Student: The target is a DUF1801 domain-containing protein from Flavobacteriia. How does the starting minibinder sit on it?

Target: MNPVEEYIERKPPEERPLWHHLRFLILESGEGITEGIKYGLPFFMHHKKIWIYLNPIKGGVDVSFMDGVQFEGVQHLLRVDGRKRVGSYRVHSVESIVHEELELLIEAAHEFKRNKS

Starting binder: MKKKKSIKRVKKFLKDFEKNYEEMMDLMVSNEDFQENLAKYLSGIFKIAGFTKKEMEEYVEKKIKDKEDQELMKKVIDKIFKL

Computed backbone of the complex, before any changes:
């Protein structure tokens, strides 16, 4: 079984839908995306470079964008808390996700990679 | 067998940490939730491998020159041994 799937299956059943939903949104957002476990957490790589990771918090998940500080036009949606690169978008349930915001952030993450190449 | 696996995982983590130092510090700075999650992960492999809190602190003091980075890693070590 895939290591990220194994990670999610170890979560309490009531938490798994959120993890699967976020994983699906990230993996289906574009091409060149791979997943794995790094430092005990789900990480998503864009062409072998760390791109997004999922960090559990009390009552939810932080969707953490490795380069989120540099996203133009959407930085205000991210928690940065003194970090130099990483910005995070906090979600608590599938039902409470503001999908427009999350999708804008994921698109910004793709645009960042396209502009950096 | 369990201990041998944990020693190999510790060696791999330390090699990755040294190779990706700036990335690791950025992941941890001002992020208590990440620090706690990392501590839970490391607790499972360091303790089974037989490392003590003092040995981990000595490693940090020898390998990390920046004092703010040292204190951050010692904070993570404290979290490991409170579990």
């Amino acid at each position: 079984m895939n290591p990220v799937e194994e990670y999610i299956e170890r979560k309490p059943p009531e938490e798994r839908p959120l993890w699967h939903h976020l994983r699906f949104l990230i993996l289906e957002s574009g091409e060149g995306i791979t997943e794995g476990i790094k430092y005990g957490l789900p990480f998503f790589m864009h062409h072998k470079k760390i791109w997004i990771y999922l960090n559990p918090i009390k009552g939810g998940v932080d969707v953490s964008f490795m380069d989120g500080v540099q996203f133009e036009g959407v930085q205000h949606l991210l928690r940065v808390d003194g970090r130099k690169r990483v910005g995070s978008y906090r979600v608590h349930s599938v039902e409470s996700i503001v999908h427009e915001e999350l999708e804008l952030l994921i698109e910004a993450a793709h645009e960042f990679k396209r502009n950096k190449s | 067998m369990k201990k041998k696996k944990s020693i190999k995982r510790v060696k791999k983590f330390l090699k990755d940490f040294e190779k990706n130092y700036e990335e690791m510090m950025d992941l941890m700075v001002s992020n208590e939730d990440f620090q706690e999650n990392l501590a839970k992960y490391l607790s499972g492999i360091f303790k089974i491998a037989g490392f003590t809190k003092k040995e981990m602190e000595e490693y940090v003091e020898k390998k990390i020159k920046d004092k703010e980075d040292q204190e951050l890693m010692k904070k993570v070590i404290d979290k490991i041994f409170k579990l």

Tutor: All structures and binding outcomes here are computed, not measured. The binder mainly uses its second and third helices. Its Met24, Leu27, Phe34 and Tyr41 cover a patch around target Tyr39 and Tyr53, while its Asp26 meets the target's Lys84–Arg85 loop.

Student: What about lysine 19 to glutamate, leucine 27 to isoleucine and phenylalanine 51 to tyrosine? Only Leu27 has steady contacts, with target Tyr39, Tyr53 and Met66.

Tutor: This candidate is predicted to boost binding and becomes the template, the design to beat. Ile27 trades Tyr39 for target Phe43. Its branched shape may fit better, though no mutation is isolated.

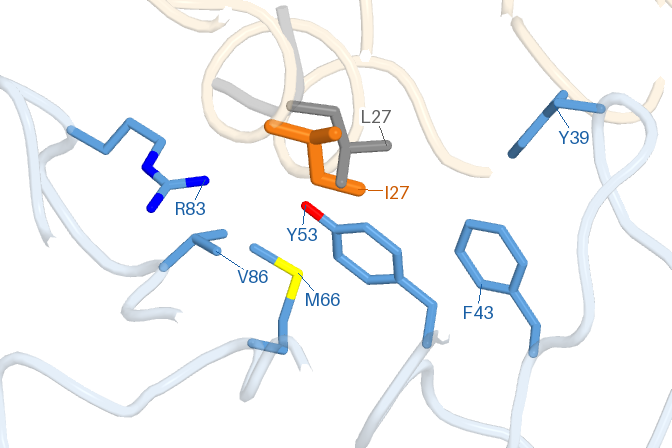
Leucine 27 to isoleucine near target Tyr39, Phe43, Tyr53 and Met66, with the old side chain gray, the new orange and target residues blue. Dashes in these pictures mark polar contacts in a single prediction; only those that persist from model to model count as bonds in the text.

Student: And serine 30 to aspartate? This loop serine grazes target Asp81.

Tutor: It comes out ahead in the prediction and is kept. Asp30 forms a backbone hydrogen bond with target Arg83, and binder Asp26 gains a salt bridge to Arg85. Extra negative charge probably suits this basic loop.

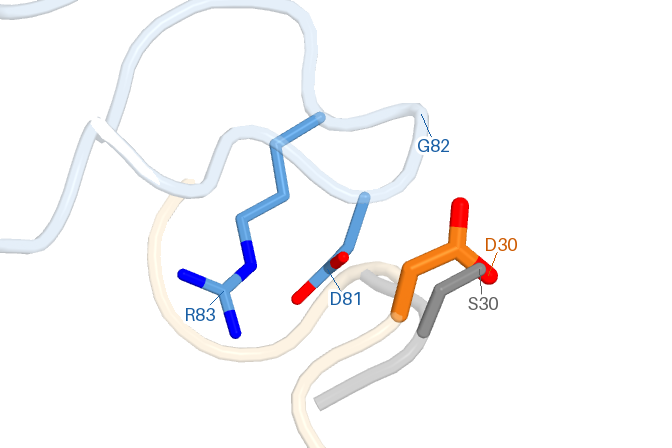
Serine 30 to aspartate beside target Asp81, Gly82 and Arg83.

Student: Take aspartate 16 to proline, isoleucine 27 to tyrosine and asparagine 37 to glutamine. Asp16 engages target Lys38 and Tyr39, Ile27 sits against Phe43, Tyr53 and Met66, and Asn37 hydrogen-bonds to Asn55 and Pro56.

Tutor: These are expected to hurt badly, so the template stands. No reliable binding arrangement emerges. Proline could disrupt the first helix, or tyrosine overfill its space.

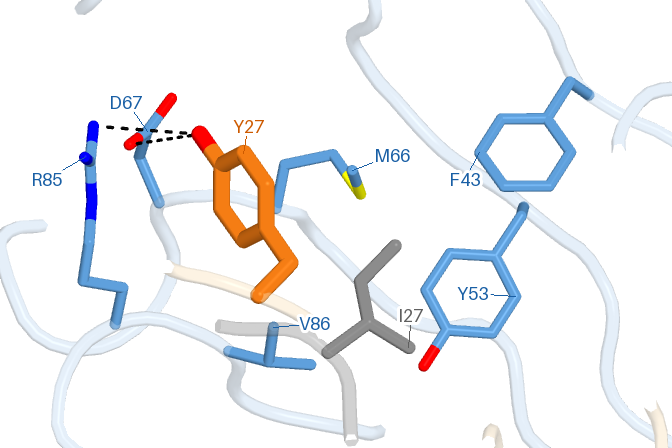
Isoleucine 27 to tyrosine near target Phe43, Tyr53 and Met66.

Student: What does methionine 24 to leucine do? It lies against target Tyr39 in the second helix.

Tutor: It is expected to help, and joins the template. Leu24 keeps that contact, and binder Ile27 now reaches target Val86. A less flexible side chain may settle the packing.

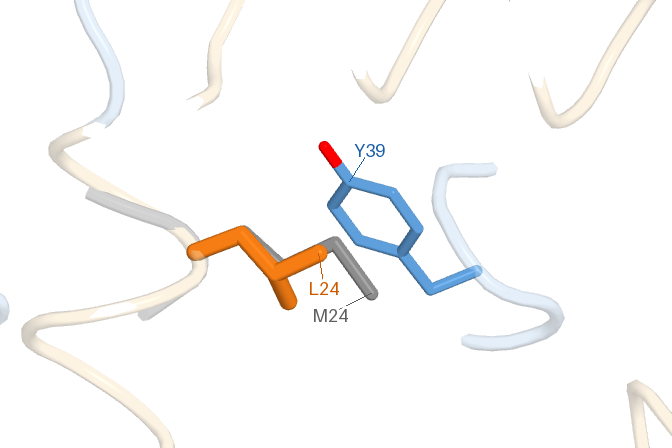
Methionine 24 to leucine beside target Tyr39.

Student: How about leucine 24 to valine, aspartate 33 to glutamate and leucine 38 to glutamine? Both leucines touch target Tyr39, while Asp33 touches Ile57 and pairs with Arg90, close to acidic Asp62.

Tutor: Predicted binding barely moves, and the template stays. Val24 and Gln38 still touch Tyr39, with Gln38 hydrogen-bonding to its backbone. Glu33 bridges Arg83 and Arg90 but leaves Ile57, so gains and losses may cancel.

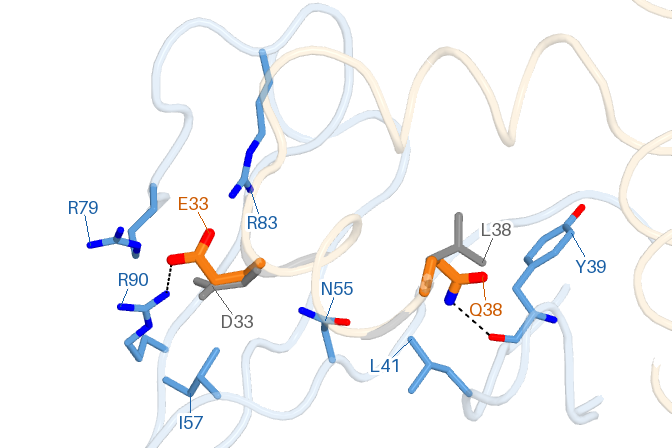
Aspartate 33 to glutamate and leucine 38 to glutamine near target Tyr39, Arg83 and Arg90.

Student: And lysine 12 to arginine, where the first helix brushes target Ile37?

Tutor: The prediction is essentially unchanged, so lysine remains. Arg12 finds no lasting partner, and the position seems peripheral.

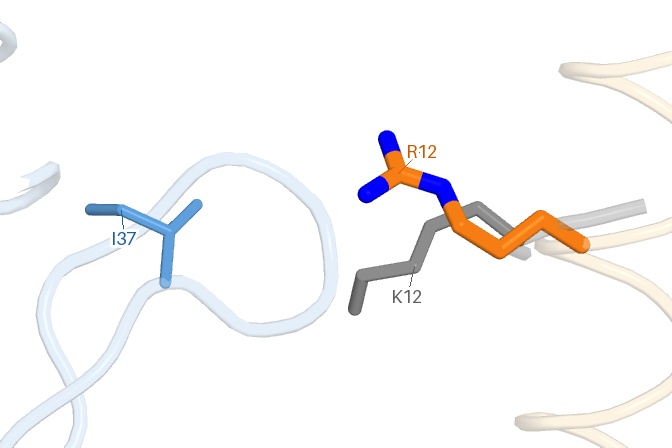
Lysine 12 to arginine near target Ile37.

Student: Consider aspartate 16 to glutamate with isoleucine 27 to glutamine. Asp16 contacts target Tyr39, and Ile27 nestles among Phe43, Tyr53, Met66 and Val86.

Tutor: The pair falls far behind in the prediction and is dropped. Glu16 only skims Tyr39. Gln27 hydrogen-bonds to Tyr53 but loses Phe43 and Val86. A polar amide probably suits this greasy patch poorly, though either mutation could be responsible.

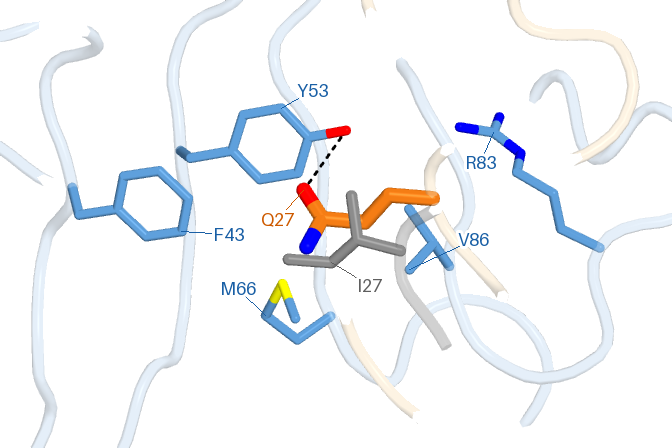
Isoleucine 27 to glutamine among target Phe43, Tyr53, Met66 and Val86.

Student: What of aspartate 26 to serine, valine 29 to tryptophan and aspartate 33 to threonine? The aspartates pair with target Lys84, Arg85 and Arg90, and Val29 grazes the loop around Arg83.

Tutor: They are predicted to diminish binding sharply and are discarded. Ser26 and Thr33 retain some packing but no salt bridges, and Trp29 has no steady contact. Losing charge pairing is the likely cost.

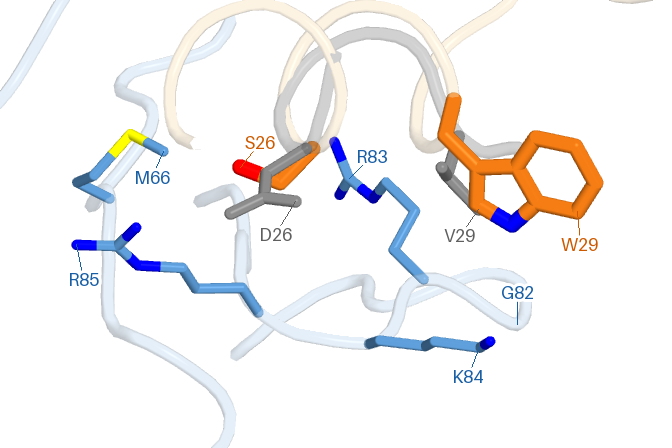
Aspartate 26 to serine and valine 29 to tryptophan beside target Arg83, Lys84 and Arg85.

Student: Suppose we take asparagine 20 to alanine, phenylalanine 34 to leucine and leucine 38 to histidine. Asn20 touches target Ile50, Phe34 covers Tyr39, Leu41 and Tyr53, and Leu38 touches Tyr39.

Tutor: That is expected to hurt greatly, and the template holds. The complex has no dependable predicted structure. Losing the central phenylalanine ring is a plausible but unproven cause.

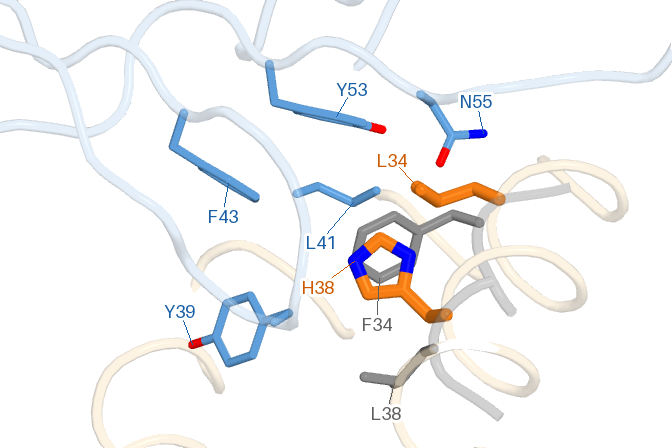
Phenylalanine 34 to leucine and leucine 38 to histidine, overlaid on the template's pose near target Tyr39, Leu41 and Tyr53.

Student: And phenylalanine 17 to methionine with leucine 24 to tyrosine? Phe17 brushes target Tyr39, and Leu24 rests on it.

Tutor: The prediction puts this candidate ahead, making it the template. Both residues keep those contacts, and binder Glu23 gains a salt bridge to target Arg85, while some packing elsewhere is lost. Tyr24 may offer a broader face to Tyr39, but the contacts don't settle the cause.

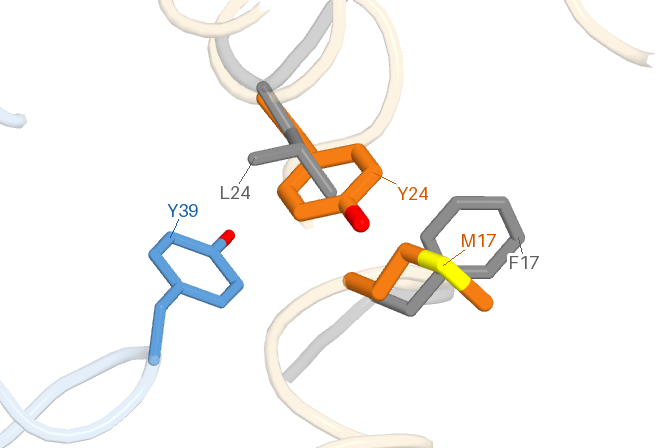
Leucine 24 to tyrosine and phenylalanine 17 to methionine beside target Tyr39.

Student: What about tyrosine 24 to methionine and aspartate 30 to serine? These contact target Tyr39 and Arg83, respectively.

Tutor: Restoring these starting residues is predicted to diminish binding greatly, so neither is kept. Met24 still touches Tyr39, but Ser30 loses the Arg83 bond, and binder Asn31 loses its hydrogen bonds to target Tyr53 and Arg83. Asp30 may help organize that network.

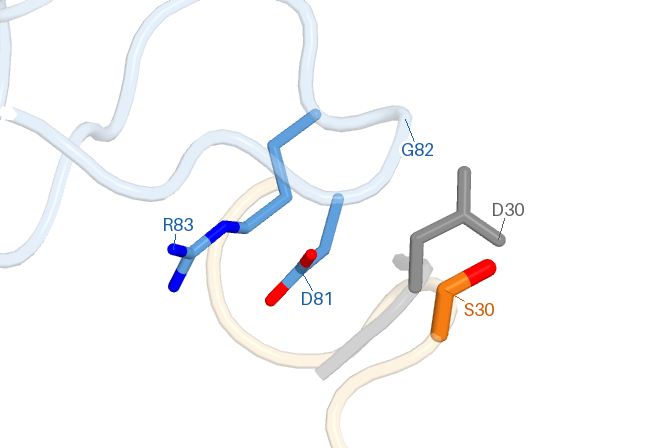
Aspartate 30 to serine beside target Asp81 and Arg83.

Student: Now take arginine 9 to serine, asparagine 31 to aspartate and tyrosine 41 to phenylalanine. Arg9 sits near target Arg10, Asn31 bonds to Tyr53 and Arg83, and Tyr41 lies over Tyr39 and Gly40.

Tutor: This comes out level in the prediction, leaving the template alone. Ser9 removes a like-charge pairing, Asp31 holds only Tyr53, and Phe41 preserves both contacts, suggesting the hydroxyl is dispensable.

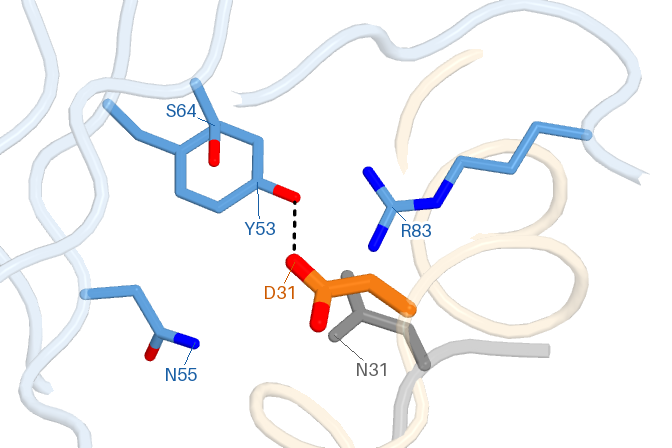
Asparagine 31 to aspartate near target Tyr53 and Arg83.

Student: How does glutamate 23 to lysine fare? Glu23 touches target Met66 and pairs with Arg85.

Tutor: It comes out far behind in the prediction and is set aside. The binder shifts, and Lys23 touches Ile50 and Met66 but loses the salt bridge and approaches target Lys113. Positive charge is probably unwelcome here.

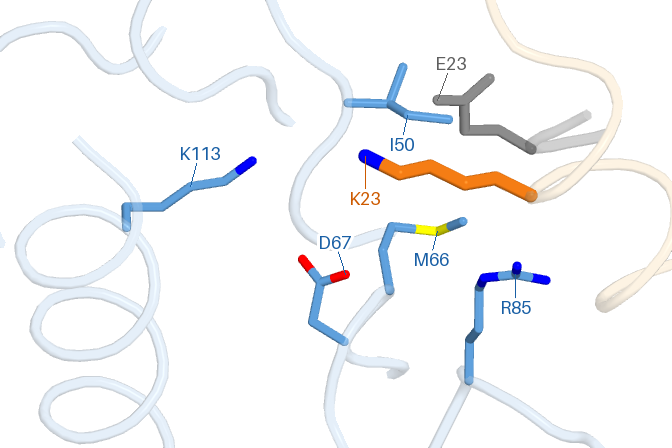
Glutamate 23 to lysine near target Met66, Arg85 and Lys113.

Student: And arginine 9 to asparagine, glutamate 23 to leucine and tyrosine 41 to arginine? The old residues sit by target Arg10, by Met66 and Arg85, and by Tyr39 and Gly40, respectively.

Tutor: A large loss of binding is predicted, so the template stays. The binder shifts here too. Leu23 touches Tyr39, Phe43 and Met66, while Asn9 and Arg41 have no steady contacts. Losing the ring at 41 may outweigh the new packing.

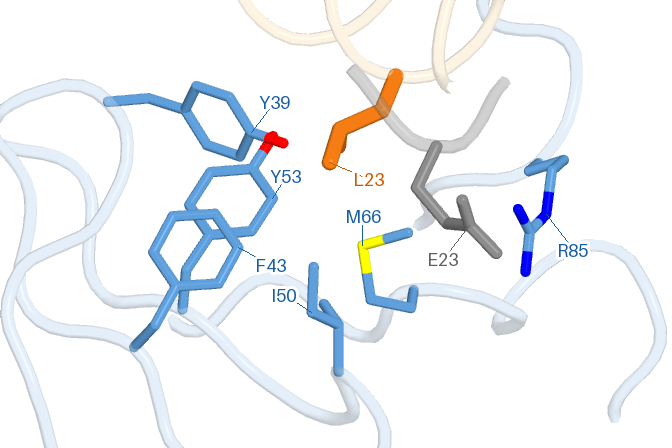
Glutamate 23 to leucine near target Tyr39, Phe43 and Met66.

Student: What about glutamate 23 to glutamine with asparagine 31 to aspartate? Glu23 meets target Met66 and Arg85, and Asn31 meets Tyr53 and Arg83.

Tutor: They are expected neither to help nor to hurt, and aren't adopted. Gln23 loses Arg85 but hydrogen-bonds to the backbone of target Ile50, while Asp31 forms a salt bridge with Arg83. The Arg85 pairing thus seems replaceable.

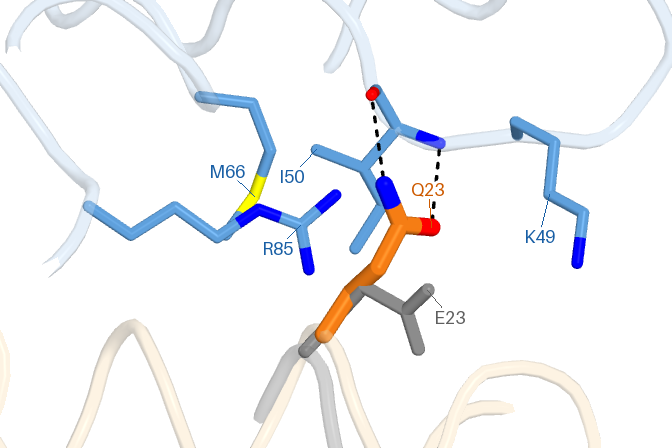
Glutamate 23 to glutamine near target Ile50, Met66 and Arg85.

Student: And tyrosine 41 to methionine, where the third helix covers target Tyr39 and Gly40?

Tutor: Alone, it is predicted to diminish binding sharply, so tyrosine stays. Met41 keeps Tyr39 but loses Gly40. Since phenylalanine is tolerated, a flat ring probably matters against the exposed glycine backbone.

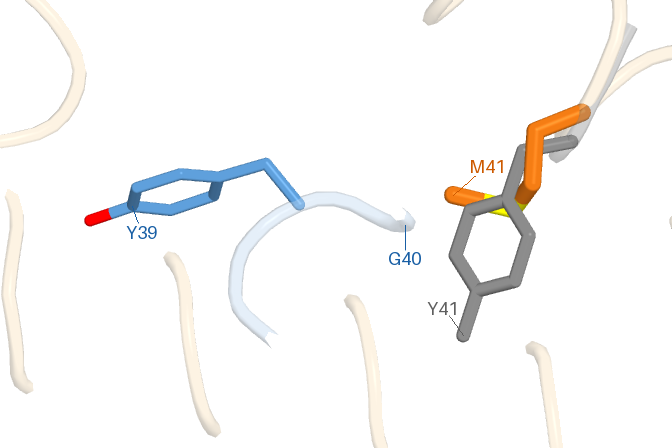
Tyrosine 41 to methionine beside target Tyr39 and Gly40.

Student: Which design is best overall?

Tutor: The template carrying Met17, Glu19, Tyr24, Ile27, Asp30 and Tyr51. It comes out far ahead of the start in the prediction, with a confidently modelled interface.

Final binder: MKKKKSIKRVKKFLKDMEENYEEYMDIMVDNEDFQENLAKYLSGIFKIAGYTKKEMEEYVEKKIKDKEDQELMKKVIDKIFKL

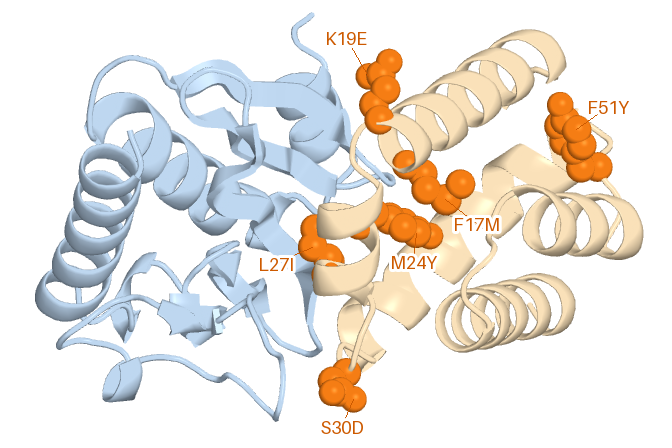
The final complex, with the target pale blue, the binder pale orange and side chains that differ from the start as orange spheres.

Student: So what does this target want?

Tutor: The predictions favor nonpolar packing around target Tyr39, Phe43 and Tyr53: an aromatic ring at binder position 41, tyrosine or leucine at 24, isoleucine at 27 and probably phenylalanine at 34. They favor acidic residues at 26, 30 and 33, facing the target's basic loop and Arg90, with Asn31 and Asn37 supplying hydrogen bonds, and glutamate or glutamine at 23.

They argue against lysine at 23 and losing the ring at 41. On weaker evidence from combined mutations, avoid glutamine or tyrosine at 27, replacing Asp16, and removing the acids at 26 and 33.